The site on RecX, a regulatory protein from Schleiferia thermophila, posed a problem of mixed chemistry. Its largely helical surface placed aromatic and aliphatic side chains among lysines and arginines, so a binder had to cover nonpolar patches while leaving the neighbouring charges paired or exposed to water.

Target sequence: MDTDKLKTIRKSLTKYCSYRDRTLVEVKNYIKRFSLTHLEEDSLILELVESNLVDEYRFARHYASGKFRINGWGREKISYNLRQKGFSESIIRIALSEIDDEEYQIVLAKHIRAKKRQIHLKPGDERGKNKIIRHLISKGFEYELVRSALENNENL

Starting minibinder, 92 residues: MSEKNYRKILIGVDLDTGEVDGFEITKETFEFLIATAGEYKTMKAELEGFHLYILQPEPNEIIVIDVDKDYVPTPEEHQKIAEEAIKKMREQ

Structure prediction before any mutation:
Amino acid sequence: MDTDKLKTIRKSLTKYCSYRDRTLVEVKNYIKRFSLTHLEEDSLILELVESNLVDEYRFARHYASGKFRINGWGREKISYNLRQKGFSESIIRIALSEIDDEEYQIVLAKHIRAKKRQIHLKPGDERGKNKIIRHLISKGFEYELVRSALENNENL
Amino acid sequence: MSEKNYRKILIGVDLDTGEVDGFEITKETFEFLIATAGEYKTMKAELEGFHLYILQPEPNEIIVIDVDKDYVPTPEEHQKIAEEAIKKMREQ
């Protein structure tokens, strides 16, 4: 590949990665537009990683934290969406470790209390409890944790 | 059936924004959703080999579960499933 073509491609990749954090899958898909050999693609991707323009751990950690704290997502929804973005299970596990287990339980209990107030849940209202469980399942919280947290809250 | 080789995917649709998200659910979660289906609006649909349970746990939210697929749907498949679920809801 001539040097001028390669310089143009590097400038495009740098601009693409600088606009926002990109996953390796996004970069690999973007780079296909240049019709490069696998060796050329791997070399350019390595350059991006070595220059910290692509940092999968940073992306995944920020993604998990934001989805949990801002969007109210549980771990199952966070992990699935990271997997869809092409992250390995090891990176996903590290990203989820940014969410402390105790903090996770506290936030889950907060969501349960807020939903109980919204629907005016009364003791013995099994349908109302199921509505809360389904709501939190839809946010990606683990069924067993939601059920357990709801039972503990009821006993108070 | 709580192991990773049990691949039930829950697809969520926000009817206010049109956003579509998804995630894997355990066998226990799937069984709970089906066992409580009589407590809310539930419909069935077929789409290109997907056998869909369409649930509306909230007025502004649809949950779609494919009972047959043993793989993670593509983003295009997520969108097609969401569109079919919305269509089924509107036919009611």
């Amino acid at each position: 590949m001539d040097t001028d073509k390669l310089k143009t491609i590097r400038k495009s990749l740098t601009k693409y990665c600088s606009y926002r954090d990109r996953t390796l899958v996004e970069v690999k898909n973007y780079i296909k537009r240049f019709s490069l050999t696998h060796l050329e693609e791997d070399s350019l991707i390595l350059e991006l990683v070595e220059s910290n323009l692509v940092d999968e751990y940073r992306f995944a950690r920020h993604y998990a934290s934001g989805k949990f704290r801002i969007n109210g997502w549980g771990r199952e929804k966070i992990s699935y969406n990271l997997r869809q973005k092409g992250f390995s299970e090891s990176i996903i596990r590290i990203a989820l470790s940014e969410i402390d287990d105790e903090e996770y339980q506290i936030v889950l209990a907060k969501h349960i209390r807020a939903k109980k107030r919204q629907i005016h849940l009364k003791p013995g209202d099994e349908r109302g409890k199921n509505k809360i469980i389904r709501h939190l399942i839809s946010k990606g919280f683990e069924y067993e944790l939601v059920r357990s947290a709801l039972e503990n809250n009821e006993n108070l | 059936m709580s192991e990773k080789n049990y691949r039930k995917i829950l697809i969520g649709v926000d009817l206010d924004t049109g956003e579509v998200d998804g995630f894997e659910i355990t066998k226990e979660t799937f069984e709970f959703l089906i066992a409580t289906a009589g407590e809310y609006k539930t419909m069935k649909a077929e789409l290109e080999g997907f056998h869909l349970y369409i649930l509306q746990p909230e007025p502004n939210e649809i949950i779609v579960i494919d009972v047959d697929k043993d793989y993670v749907p593509t983003p295009e498949e997520h969108q097609k499933i969401a569109e079919e679920a919305i269509k089924k809801m509107r036919e009611q």

The binder's second strand initially lay against target residues K77, Y80 and N81, and its first helix against the target's N130, I133, R134, I137 and Y143. All structures and outcomes described here came from computational prediction of the interface, and none was measured.

### Round 1: position 63

With I to F at position 63, predicted binding stayed about level, and the starting design remained the running best. The ring kept the contact with target S138 and reached R134, but binder E61 lost its hydrogen bond to S138 and binder E39 its packing against target N130. Gains and losses may have cancelled.

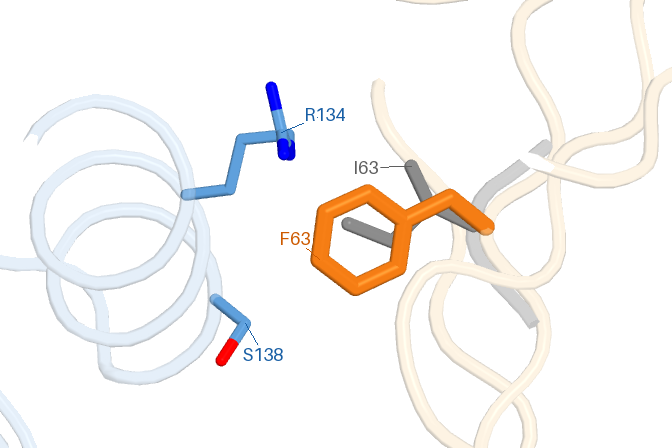
I to F at position 63, with the old side chain gray, the new one orange, and target R134 and S138 blue. In every panel, a dashed line is a polar contact in that particular model; the text counts only contacts that most of the models share.

### Round 2: positions 29 and 72

Were T to L at position 29 and V to I at position 72 adopted, the target was predicted to be held more weakly. Helical T29 had touched target I137 and Y143, and loop residue V72 target Y80. The variant could not be placed reliably, and neither enlargement could be blamed alone.

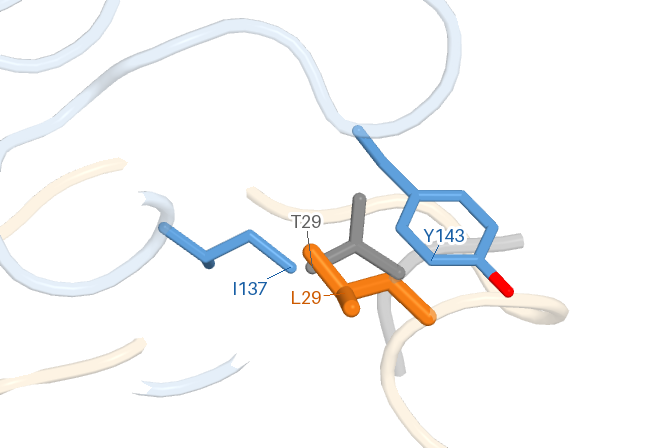
T to L at position 29, beside target I137 and Y143.

### Round 3: position 39

E to Q at position 39 was expected to lower affinity. This first-helix glutamate had formed a salt bridge with target R134 and a hydrogen bond with N130. Glutamine has a similar shape without the charge, suggesting that the ion pair mattered, although the variant's binding geometry was uncertain.

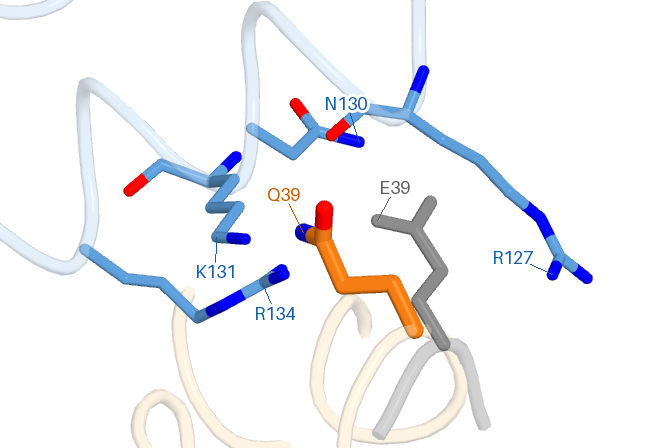
E to Q at position 39, overlaid on the earlier pose with target R127, N130, K131 and R134.

### Round 4: position 32

When F to L at position 32 entered the binder, predicted affinity fell. From the first helix, phenylalanine had nestled among target N130, I133, R134, I137 and Y143. No dependable complex emerged with leucine, which probably could not replace the ring's broad, flat surface.

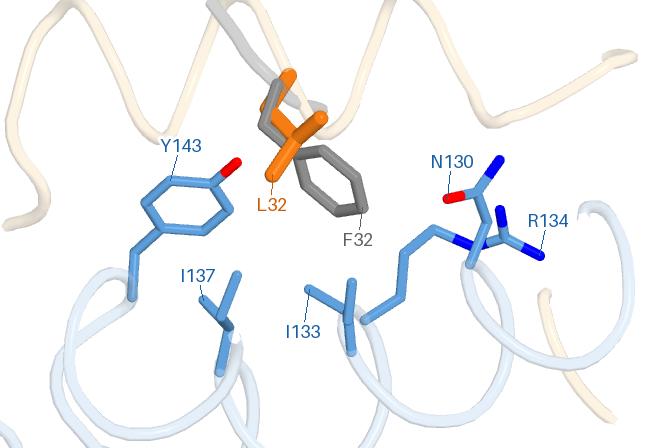
F to L at position 32, among target N130, I133, R134, I137 and Y143.

### Round 5: position 25

Between the running best and the variant with I to N at position 25, the better predicted binder was the running best. This loop isoleucine had no persistent target contact, and the variant's placement was unresolved, so contacts offered no explanation.

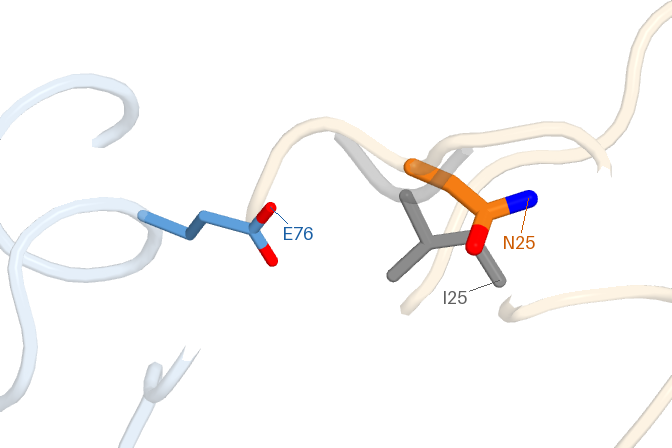
I to N at position 25, near target E76.

### Round 6: position 25

With I to M at position 25, predicted binding rose, and the variant became the running best. Neither side chain touched the target consistently. Given the asparagine result, the loop may have favored a flexible nonpolar residue for its own packing, though the contacts did not establish this.

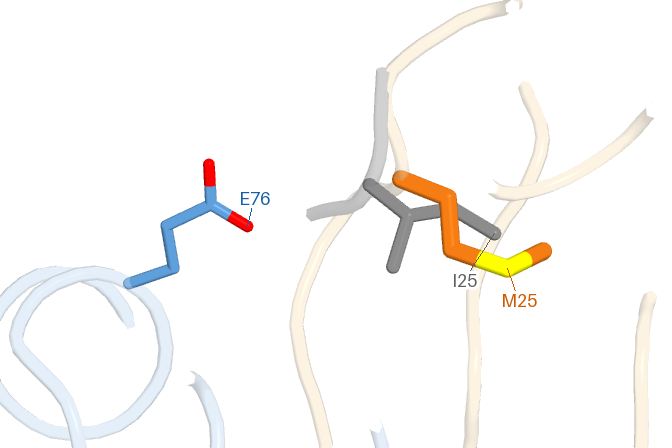
I to M at position 25, near target E76.

### Round 7: position 22

Were G to V at position 22 adopted, a weaker hold on the target was expected. Glycine, in the second strand, had made a backbone hydrogen bond to target N81. Valine lost it and leaned on target Y80, while binder E24 gained a salt bridge to target R83. The branched side chain perhaps displaced the strand.

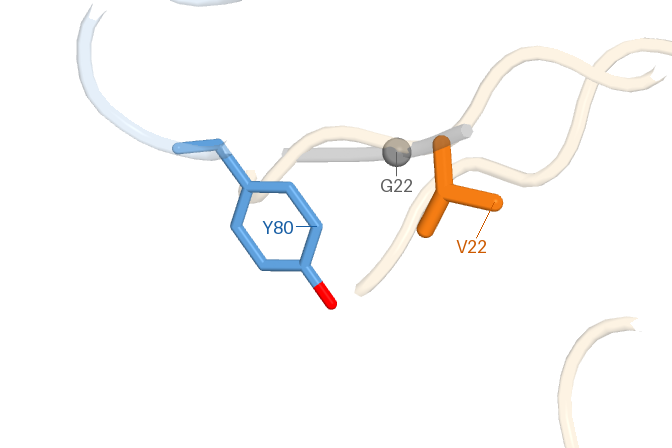
G to V at position 22, beside target Y80.

### Round 8: positions 22 and 29

G to A at position 22 with T to S at position 29 was expected to raise affinity greatly, and both were carried forward. Unlike valine, alanine preserved the backbone bond to target N81. Serine touched target I137 as threonine had, while binder F23 lost contact with that residue.

Alanine may have stiffened the strand, and serine may have eased the helix's fit. No new contact explained the gain, however, and neither substitution was tested alone.

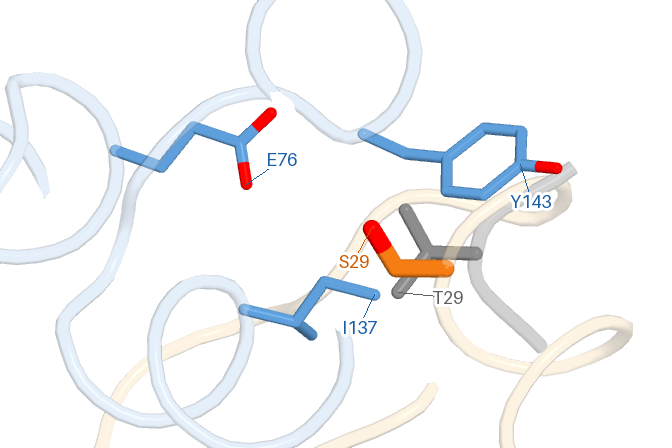
T to S at position 29, with target E76, I137 and Y143.

### Round 9: position 32

When F to M at position 32 was introduced, predicted affinity fell sharply. Methionine retained most of the ring's partners but lost target R134. Binder Y40 gained a hydrogen bond to that arginine and binder L10 met target S138, yet these apparently could not make up for replacing a rigid ring with a flexible chain.

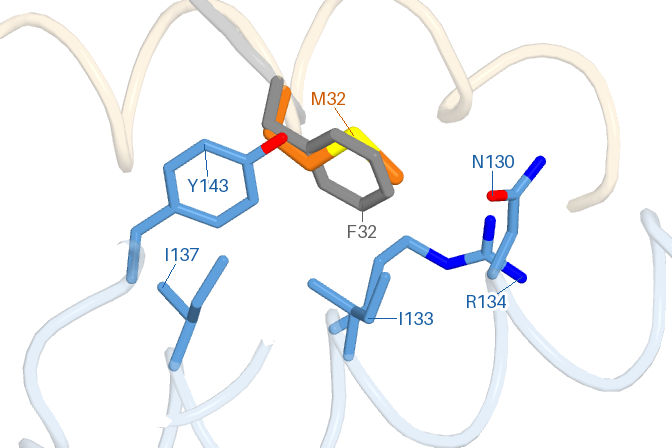
F to M at position 32, among target N130, I133, R134, I137 and Y143.

### Round 10: positions 29 and 32

Between the running best and the variant with S to G at position 29 and F to I at position 32, predictions strongly favored the running best. Both original residues had touched target I137, and the variant found no convincing orientation. Glycine may have loosened the helix, or losing the ring may have sufficed.

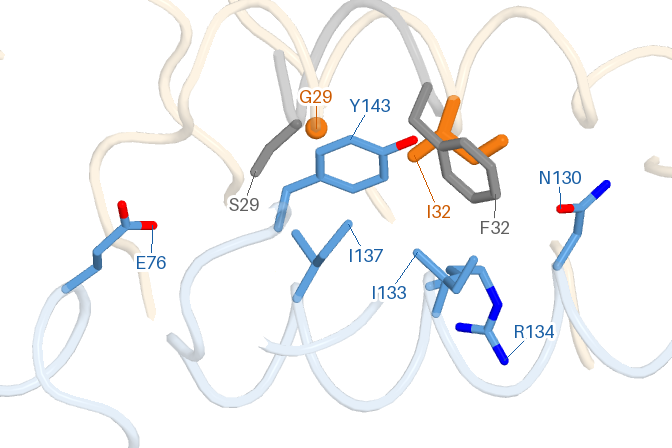
S to G at position 29 and F to I at position 32, with target E76, N130, I133, R134, I137 and Y143.

### Round 11: positions 21 and 29

With D to I at position 21 and S to L at position 29, predicted binding dropped steeply. The pair removed the second strand's salt bridge to target K77 and added bulk where serine had met target I137. Either could have contributed, and the modelled complex was too uncertain to distinguish them.

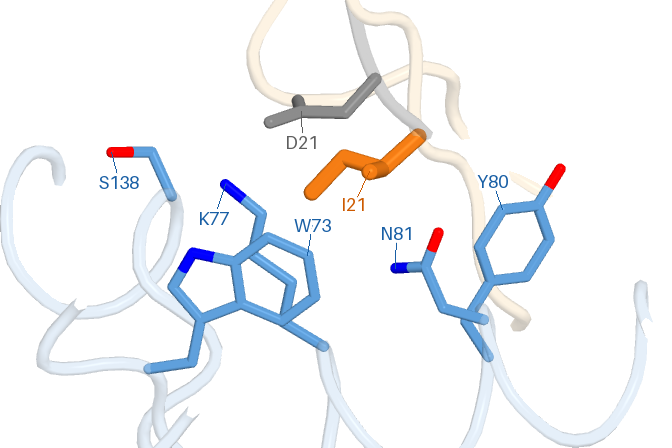
D to I at position 21, with target W73, K77, Y80, N81 and S138.

### Round 12: position 10

Were L to P at position 10 adopted, the target was predicted to be held far more weakly. Leucine had only grazed target S138, and the variant had no trustworthy placement. Proline lacks the amide hydrogen used in strand pairing, so disruption of the binder's first strand was a plausible cause.

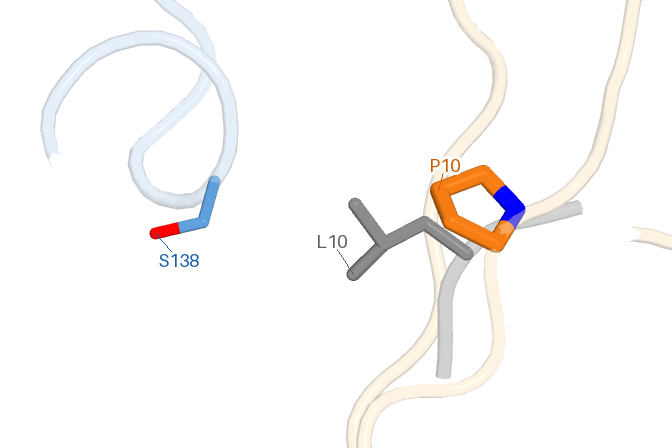
L to P at position 10, near target S138.

### Round 13: positions 24 and 32

E to L at position 24 with F to Y at position 32 was expected to lower affinity. Leucine, on the second strand, still touched target Y80, and tyrosine kept the ring's contacts while hydrogen bonding to target N130. Binder S29 gained a hydrogen bond to the backbone of target Y143, but binder V72 left Y80. The contacts did not clearly explain the decline, although burying a hydroxyl can cost more than its bond repays.

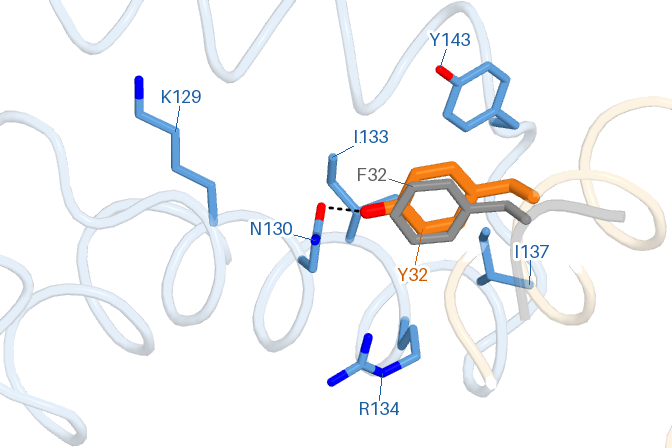
F to Y at position 32, among target K129, N130, I133, R134, I137 and Y143.

### Round 14: positions 32 and 72

When F to L at position 32 and V to I at position 72 were combined, predicted affinity fell heavily. No reliable arrangement replaced the ring's contacts around target R134 or valine's with target Y80. Leucine had already been unfavorable alone, making it the likelier cause.

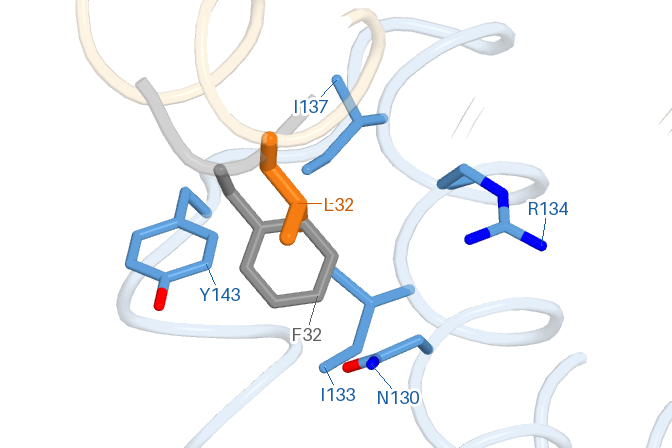
F to L at position 32, with target N130, I133, R134, I137 and Y143.

### Round 15: position 66

Between the running best and the variant with D to T at position 66, the better predicted binder was the variant, which was carried forward. Neither residue made lasting target contact, though binder L10 settled against target S138 and binder V72 lost target Y80. Threonine generally suits β-structure better than aspartate, so it may have helped by steadying the fifth strand, where it sat.

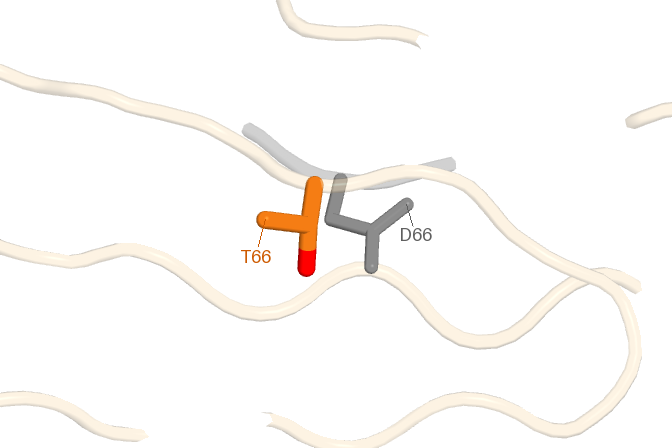
D to T at position 66, with no target residue close enough to draw.

### Round 16: positions 32 and 58

With F to E at position 32 and E to F at position 58, predicted binding fell. Of the ring's partners, glutamate kept only target Y143, adding a hydrogen bond to it, and binder S29 and E39 also lost packing. Loop position 58 traded salt bridges with target K115 and K131 for packing against those lysines, I119 and H135. New contacts from binder E61 and I63 apparently did not offset the combined losses.

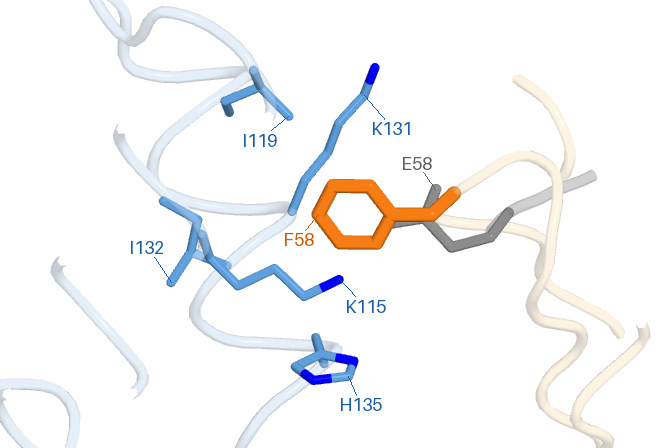
E to F at position 58, with target K115, I119, K131, I132 and H135.

### The resulting design

The overall best came from round 15 and was predicted to bind far better than the start. It carried G to A at position 22, I to M at position 25, T to S at position 29 and D to T at position 66.

Final sequence: MSEKNYRKILIGVDLDTGEVDAFEMTKESFEFLIATAGEYKTMKAELEGFHLYILQPEPNEIIVITVDKDYVPTPEEHQKIAEEAIKKMREQ

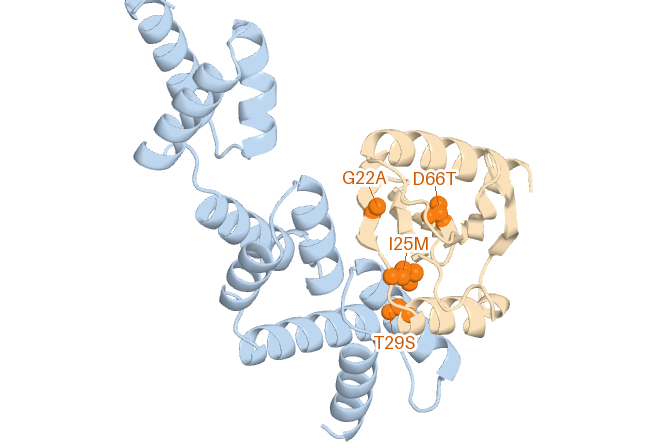
The final complex, with the target pale blue, the binder pale orange and the substituted side chains as orange spheres.

On the binder's first helix, the predictions favored phenylalanine at position 32, against target N130, I133, R134 and Y143. Leucine and methionine were each worse alone, as were isoleucine, tyrosine and glutamate in paired substitutions. They also favored a negative charge at position 39, paired with target R134.

On the second strand, F23 lay across target K77 and Y80 and D21 paired with K77, while loop residue E58 engaged target K115 and K131. These contacts persisted in the best design, although none was tested in isolation. Small residues at positions 22 and 29, alanine and serine together, were preferred, as were methionine at position 25 and threonine at position 66 outside the steady contacts. The predictions argued against valine at position 22, asparagine at position 25, proline at position 10 and, less certainly, leucine at position 29.